Side-chain swaps in a minibinder against a fly SCP domain

The target is an SCP domain-containing protein from the Acalyptratae, a group of flies, and the sequence used may be just one domain of it.

Target sequence: MSVEQFEQEVLKAHNTYRAKHGAPSLSLSPKLNQLASEWAQYLLSINRLEHRQNSGYGENIYMASGGNLEGTDAVRSWYEEIRYYNWNNPSFQGNTGHFTQLVWKSSTELGVGFAKRGNTIYVVCNYNPPGNYNNMFRENVDPPRQ

The site combines an exposed strand, a helical face rich in charged and aromatic residues, and the surrounding loops. The binder, a 75-residue miniprotein, lays its first strand alongside the target's strand and rests other strands against the helix.

Starting binder: QIIEFSDKQDLGSPYAPISVIVTDDDGNRYLGFVPFPKEENGIEKIITLETEDGKELKVLVKKDEKGRLSATPLN

A model of the two together, with the target as the first chain:
Amino acid sequence: MSVEQFEQEVLKAHNTYRAKHGAPSLSLSPKLNQLASEWAQYLLSINRLEHRQNSGYGENIYMASGGNLEGTDAVRSWYEEIRYYNWNNPSFQGNTGHFTQLVWKSSTELGVGFAKRGNTIYVVCNYNPPGNYNNMFRENVDPPRQ
Amino acid sequence: QIIEFSDKQDLGSPYAPISVIVTDDDGNRYLGFVPFPKEENGIEKIITLETEDGKELKVLVKKDEKGRLSATPLN
Repeated sequence: MSVEQFEQEVLKAHNTYRAKHGAPSLSLSPKLNQLASEWAQYLLSINRLEHRQNSGYGENIYMASGGNLEGTDAVRSWYEEIRYYNWNNPSFQGNTGHFTQLVWKSSTELGVGFAKRGNTIYVVCNYNPPGNYNNMFRENVDPPRQ
Repeated sequence: QIIEFSDKQDLGSPYAPISVIVTDDDGNRYLGFVPFPKEENGIEKIITLETEDGKELKVLVKKDEKGRLSATPLN
């Protein structure tokens, strides 16, 4: 799969989930794609999960081993956190932060990067504007329409 | 089996819970979270992961001395 095809499939997965929550579609940013790609390559080189410091963007990171996983698997894993989200008290929760960033209504741009070695993949997504601001969850994270 | 980990940049939290997914050979997909401290290595914890319908799997999750994550199901 080409880099461009990977980026488009991750974008499409985001926008499919976002539509279920009434969030506008994201668009890819070439700047953010390069940022995410550089970080994914770094993460693969050190073989661990670590967030980029002081970028000013939102960030979801993922790794997988033992299969033939792709970027849409990362997006699925982030979305599955929805089953722990407390709709009666919208707020940041450590176990739902990937989901809330994924569907954050005010984010408009997406960057997608990945790096592979053997059966191991790292996937990085960056978001602009960043989501998960305190006191903004009620207006940015809507329940699913379906 | 397939092992997946995710981490999210937290804003002001003293910990960064790591999501863990194990998919077994039958396709059952077990999800849970390990609350490892961000700056500590050489640690391990047994956690219980669950499918959406409530099936459980105990998993030994390790963060080695270099910060590398692994997960081993405990049958």

All structures and outcomes here come from computational prediction, and none has been tested in the laboratory. Each design makes one or two swaps in the best binder so far, called the reference, which is initially the starting sequence.

The first design puts glutamate in place of the binder's Leu31, a strand residue lying against the target's Glu80, Arg83 and Tyr84. With this swap, the predicted complex is much weaker. The glutamate forms a salt bridge with the target's Arg83, but it sits near the like charge of Glu80 and no longer packs on Tyr84. Repulsion and lost packing probably outweigh the new ion pair.

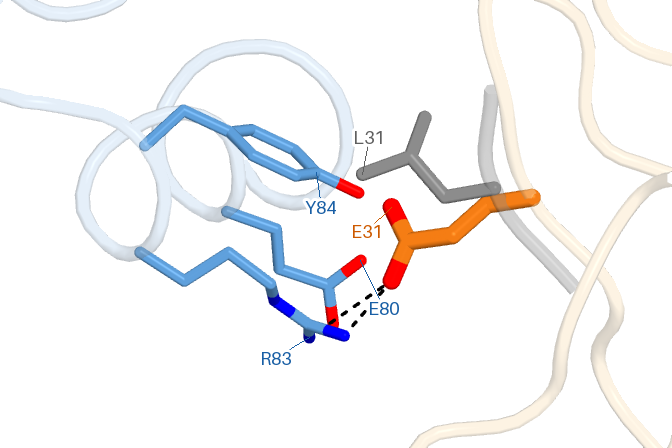
Glutamate in place of Leu31 near the target's Glu80, Arg83 and Tyr84, with the old side chain gray, the new one orange and target residues blue. In every panel, a dashed line is a polar contact in that particular model; some don't hold up in repeat predictions, and the text doesn't count them.

The next design has arginine in place of Lys8 and histidine in place of Lys66, both in loops. Lys8 packs against the target's Glu59, Gly97, His98 and Gln101, and its backbone hydrogen-bonds to His51 and His98; Lys66 only grazes the target's Arg48. This variant is predicted to bind about as strongly as the reference. Arginine keeps the charge and backbone bonds with less packing, while the histidine's backbone bonds to the target's Arg48. Neither swap is kept.

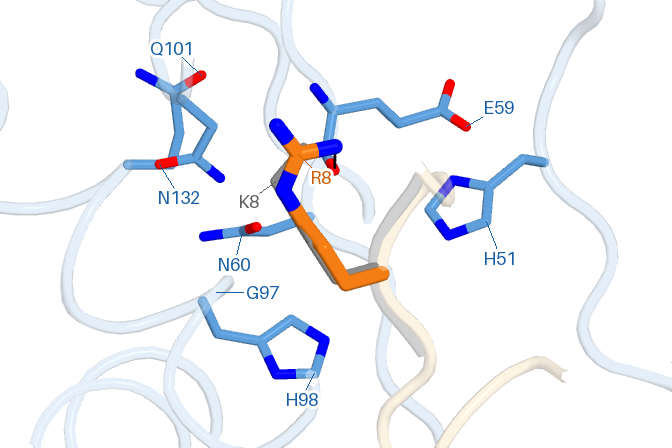
Arginine in place of Lys8, with the target's His51, Glu59, Gly97, His98 and Gln101.

Glutamine now goes in place of the binder's Glu50, whose backbone accepts a hydrogen bond from the target's Arg83. When it enters the reference, modelled binding is essentially unchanged. The bond fades to a glancing contact, so neither it nor the charge seems essential. The binder's Ser6 also loses its bond to the target's Ser77, as in the previous design, without apparent cost.

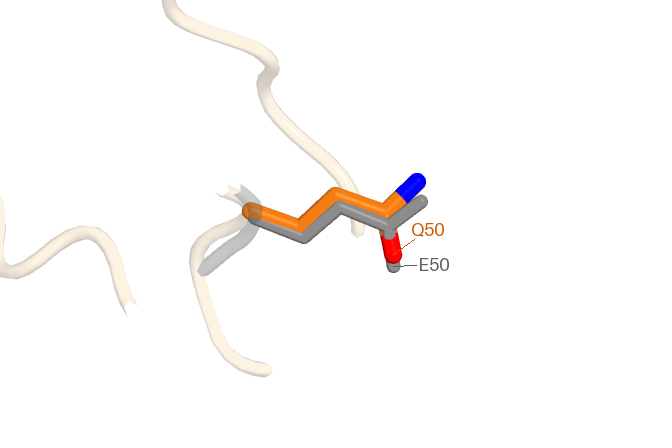
Glutamine in place of Glu50, with no target residue close enough to be drawn.

Another design combines glutamine in place of Phe5 with methionine in place of Lys8. Phe5 pairs its backbone with the target's Met63 and packs against that residue, while Lys8 lies by the target's His98. In predicted binding, the advantage goes to the reference. Glutamine retains both kinds of contact with Met63, and methionine packs on the target's Gly94, Gly97 and His98 but loses the backbone bond to His98. Either swap could be responsible.

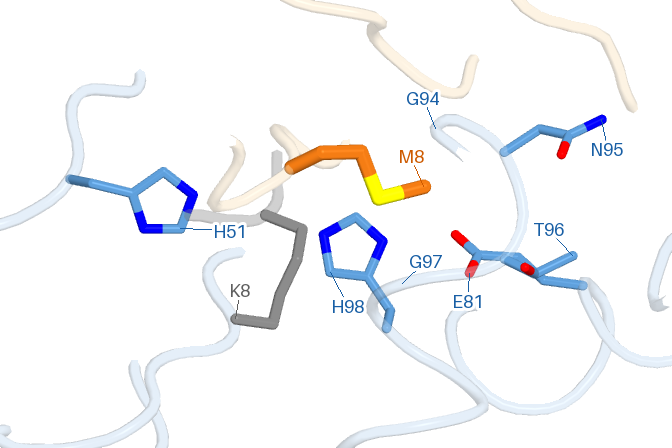
Methionine in place of Lys8, with the target's His51, Gly94, Gly97 and His98.

Asparagine is tried in place of Ile2, which rests on the target's Leu69. The computed complex is weaker. Asparagine still reaches that leucine, touches the target's Gly66 and hydrogen-bonds to the backbone of Gly67. A polar amide is probably a poorer partner for leucine than isoleucine is, and a new hydrogen bond gains little when it merely replaces one to water.

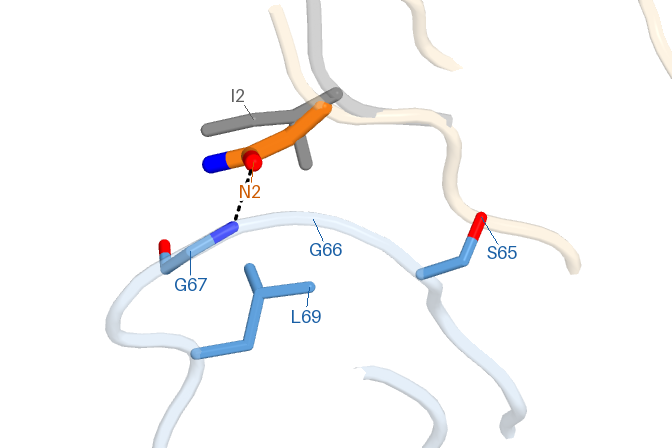
Asparagine in place of Ile2, with the target's Gly66, Gly67 and Leu69.

One position along comes leucine in place of Ile3, which pairs backbone to backbone with the target's Ser65. The variant is expected to bind about as well as the reference. The pairing survives, and a contact made through the main chain plausibly tolerates so similar a side chain.

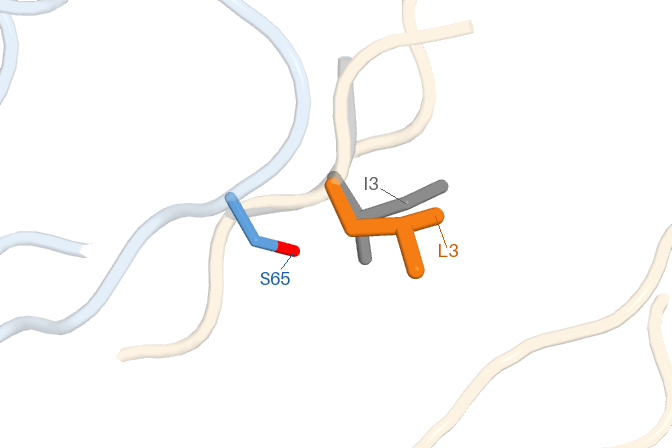
Leucine in place of Ile3, beside the target's Ser65.

The following design has alanine in place of Arg29 and tyrosine in place of Thr51. Arg29 packs against the target's Arg76 and Glu80, forming a salt bridge with the glutamate despite the positive charge nearby; Thr51 just brushes the target's Arg83. Introducing the pair greatly weakens predicted binding. Neither new residue holds a steady contact with the target. Losing the arginine's bridge and packing is a plausible cause, although the bulky tyrosine may contribute.

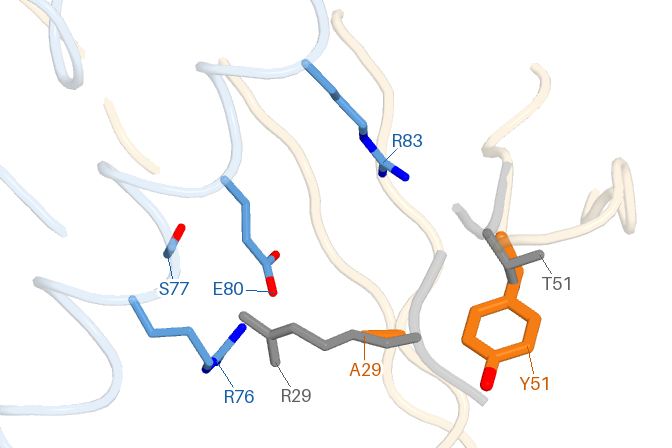
Alanine in place of Arg29 and tyrosine in place of Thr51, with the target's Arg76, Ser77, Glu80 and Arg83.

Leucine in place of Phe5 is next paired with isoleucine in place of Glu50. The old residues touch the target's Met63 and Arg83, respectively. The modelled comparison favors the reference by a wide margin. Leucine keeps the contacts with Met63, while the backbone bond to Arg83 disappears. Glutamine at binder position 50 gave up that bond harmlessly, so the contacts explain little.

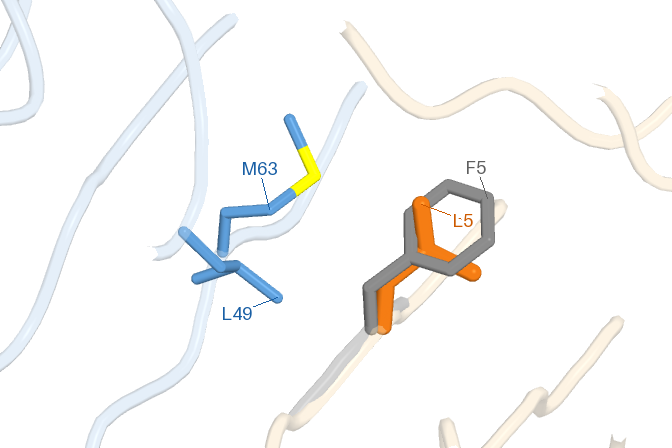
Leucine in place of Phe5, with the target's Leu49 and Met63.

Glutamate in place of Gln1 comes together with leucine in place of Phe33. Gln1 skims the target's Ser65 and Gly66, whereas Phe33 packs against its Glu81, Tyr84 and Asn95. With these swaps, the predicted complex is much weaker. The glutamate makes no lasting contact and the leucine reaches only Asn95; the binder's Leu31 also loses touch with the target's Tyr84. The aromatic ring may support this whole patch, though the swaps are not tested separately.

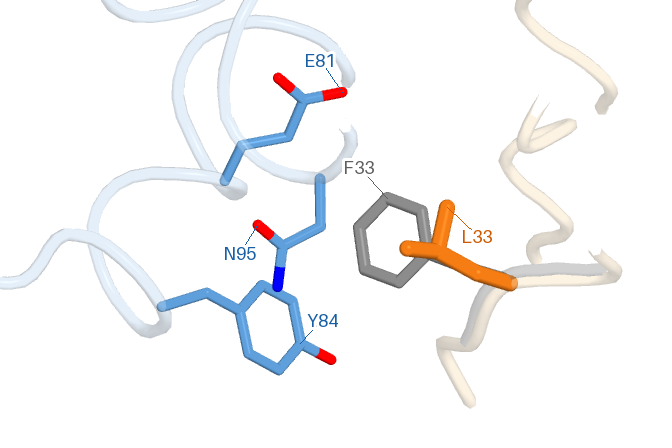
Leucine in place of Phe33, with the target's Glu81, Tyr84 and Asn95.

Leucine in place of Phe5 now appears alone, again changing the side chain that lies on the target's Met63. The variant is predicted to bind less strongly. Backbone pairing and packing both persist, so the difference may lie in how well a broad ring covers methionine. The loss is smaller than in the double swap, suggesting that isoleucine at binder position 50 carries its own cost.

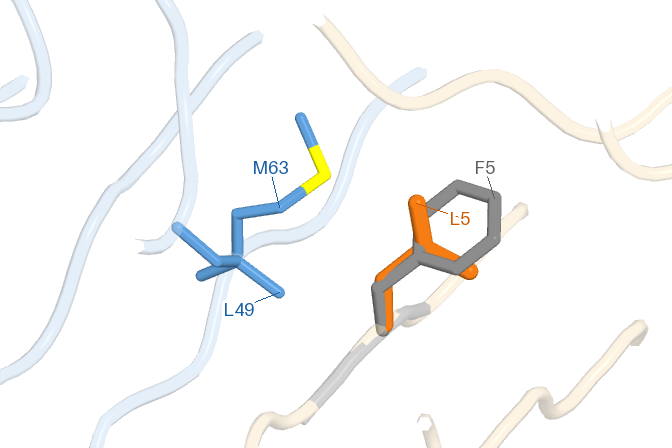
Leucine alone in place of Phe5, with the target's Leu49 and Met63.

The next design has glycine in place of Asp7 and tyrosine in place of the binder's Leu69. Asp7 packs against the target's Leu49, His51 and Ile61, and its backbone bonds to His51, Ile61 and His98; the leucine hardly touches the target's Leu49. Added to the reference, these swaps weaken computed binding. Tyrosine remains marginal, while glycine loses the packing and the bond to His51. That loss, with glycine's flexibility in a strand, is the likelier explanation.

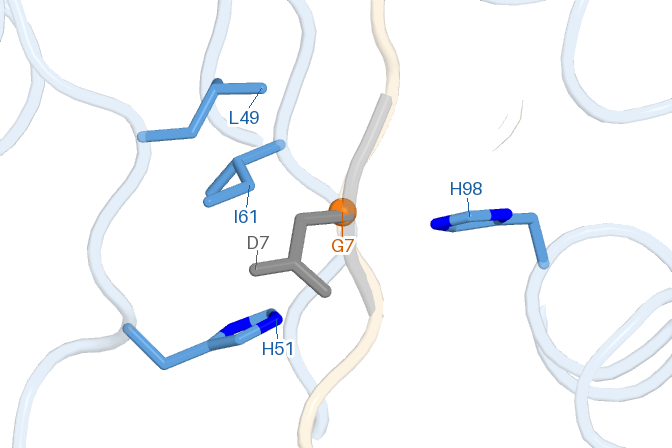
Glycine in place of Asp7, with the target's Leu49, His51, Ile61 and His98.

Arginine in place of Gln9 is combined with methionine in place of Arg29. Gln9 packs on the target's His51 and bonds to it through the backbone, while Arg29 bridges to the target's Glu80. The predicted advantage lies with the reference. The new arginine forms a salt bridge with the target's Glu59 and bonds to the backbones of Arg52 and Tyr57, but methionine touches only the target's Arg76. Possibly these gains cannot repay the lost bridge to Glu80.

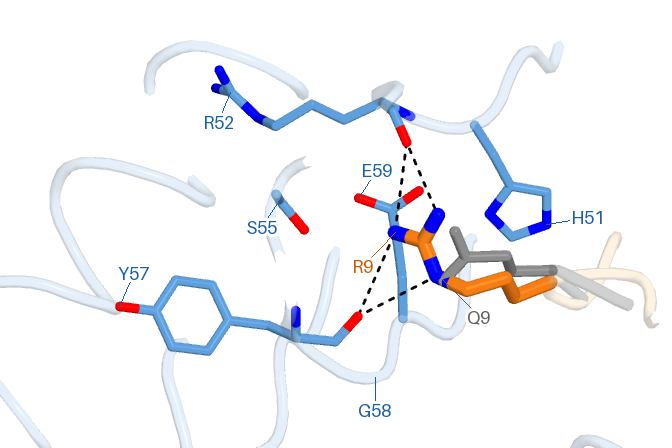
Arginine in place of Gln9, with the target's His51, Arg52, Tyr57 and Glu59.

Glutamine is then put in place of Lys66, at the fringe of the interface near the target's Arg48. The modelled complex is about as tight as before. Glutamine also makes only a passing contact, which suggests that charge matters little here.

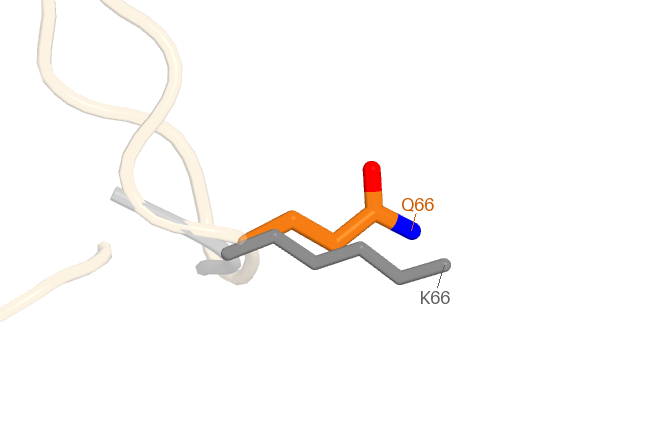
Glutamine in place of Lys66, with no target residue near enough to be drawn.

Aspartate goes in place of Glu4, which hydrogen-bonds to the target's Tyr62 and packs against Tyr62 and Leu69. This variant is expected to bind far less strongly. Aspartate still touches the tyrosine but loses the hydrogen bond and the leucine contact, and the binder's Gln9 and Asp10 lose packing too. The charge is the same, so the shorter reach is the likely problem.

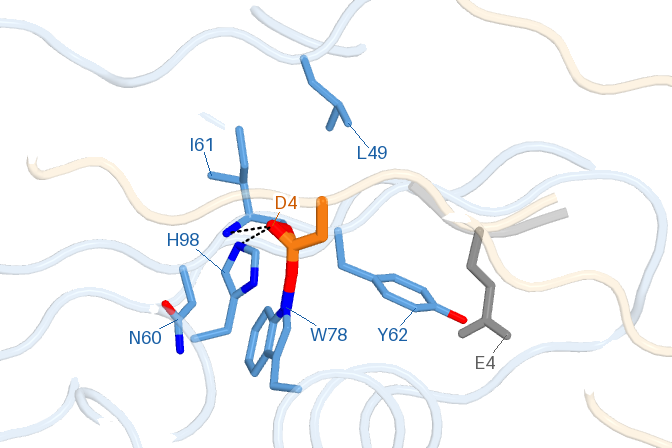
Aspartate in place of Glu4, with the old binder laid onto the new pose and the target's Ile61, Tyr62 and Trp78 drawn.

Glutamine is tried in place of Lys8, the loop residue packed against the target's Glu59, Gly97, His98 and Gln101. When it enters the reference, predicted binding improves. The glutamine hydrogen-bonds to the target's Glu81 and His98 and to the backbones of Gly97 and His98, and it packs on Gly94. An amide both donates and accepts hydrogen bonds, which may suit this polar pocket better than lysine, arginine or methionine does. This design becomes the reference.

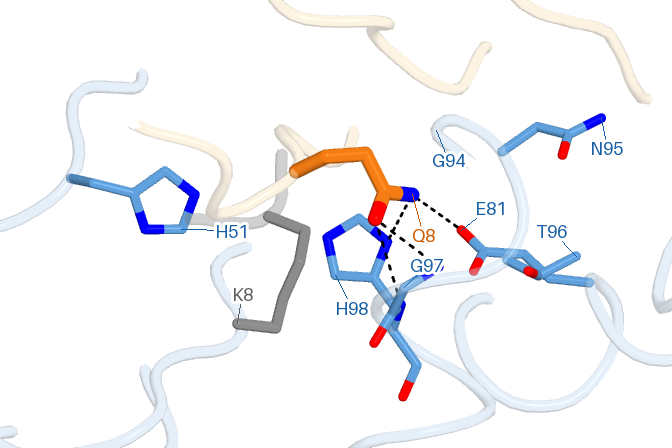
Glutamine in place of Lys8, with the target's His51, Glu81, Gly94, Gly97 and His98.

On that background, methionine goes in place of Glu4, which bonds to the target's Tyr62 and packs against Tyr62, Ala64 and Leu69. The computed comparison favors the reference. Methionine is long enough to pack on Tyr62 and Ala64 but makes no hydrogen bond. Together with the aspartate result, this suggests that the position needs both reach and a polar tip.

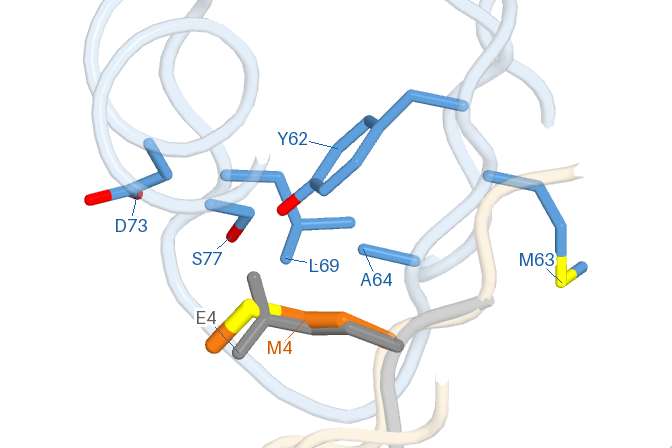
Methionine in place of Glu4, with the target's Tyr62, Ala64 and Leu69.

Glutamate in place of Leu11 is paired with methionine in place of Leu31. Leu11 has no steady target contact, and in this reference Leu31 packs on the target's Arg83 and Tyr84. With both swaps, the predicted complex is tighter. The glutamate also stays clear of the target, while methionine lies across its Glu80, Glu81 and Tyr84. A flexible, uncharged chain may fit this acidic patch without the repulsion that glutamate meets at position 31, though the swap at 11 could also help. Both are carried forward.

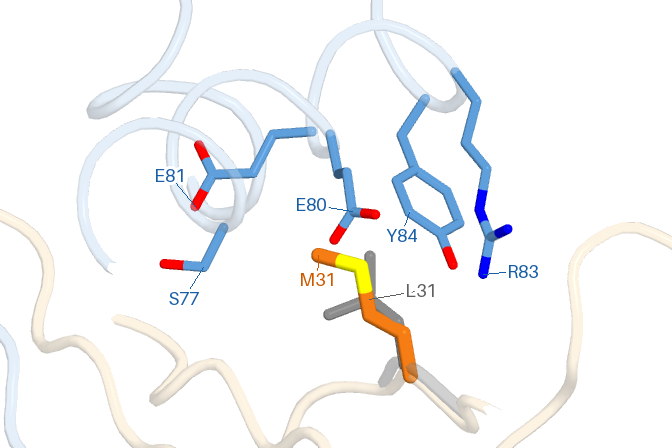
Methionine in place of Leu31, with the target's Glu80, Glu81, Arg83 and Tyr84.

Asparagine then goes in place of Asp7, which packs on the target's Leu49, His51 and Ile61 and bonds through its backbone to His51 and His98. The variant is predicted to bind about as strongly as the reference. It keeps the backbone bonds and most of the packing, and adds hydrogen bonds to the target's His51 and the backbone of Leu49. Shape seems to count for more than charge here, and the swap is not kept.

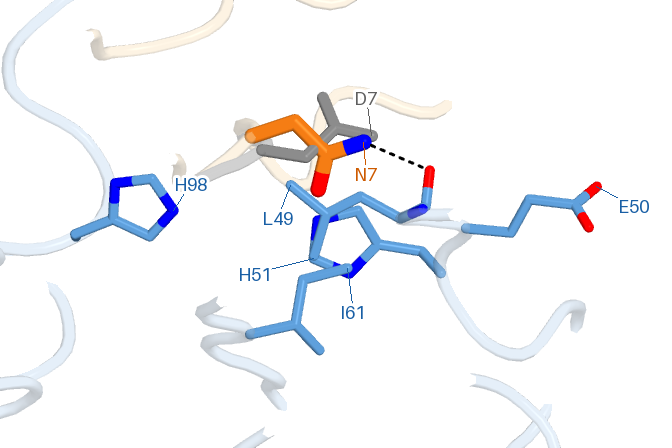
Asparagine in place of Asp7, with the target's Leu49, His51, Ile61 and His98.

The best design overall therefore carries Gln8, Glu11 and Met31. It is predicted to bind far better than the starting binder, and its interface is modelled with confidence.

Final binder: QIIEFSDQQDEGSPYAPISVIVTDDDGNRYMGFVPFPKEENGIEKIITLETEDGKELKVLVKKDEKGRLSATPLN

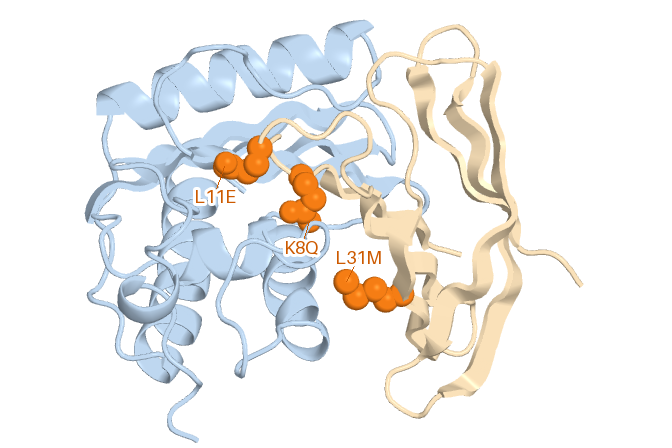
The whole final complex, with the target pale blue, the binder pale orange and the side chains that differ from the start as orange spheres.

Against this target, the predictions favor a first strand paired with the target's Met63 and Ser65. Along it, the binder does best with hydrophobic Ile2 on the target's Leu69, a glutamate at 4 long enough to bond to Tyr62, aromatic Phe5 on Met63, and aspartate or asparagine at 7. Binder position 8 prefers a neutral amide that can bond with the target's Glu81, Gly97 and His98. Against the helix, the evidence comes mostly from paired swaps, and points to Arg29 for the target's Glu80, with uncharged Met31 and aromatic Phe33 over its Tyr84. Binder positions 3 and 66 tolerate the swaps tried, and 50 accepts glutamine but probably not isoleucine. The predictions argue against a negative charge at 31, a shorter or nonpolar residue at 4, and trading established packing for a new polar contact.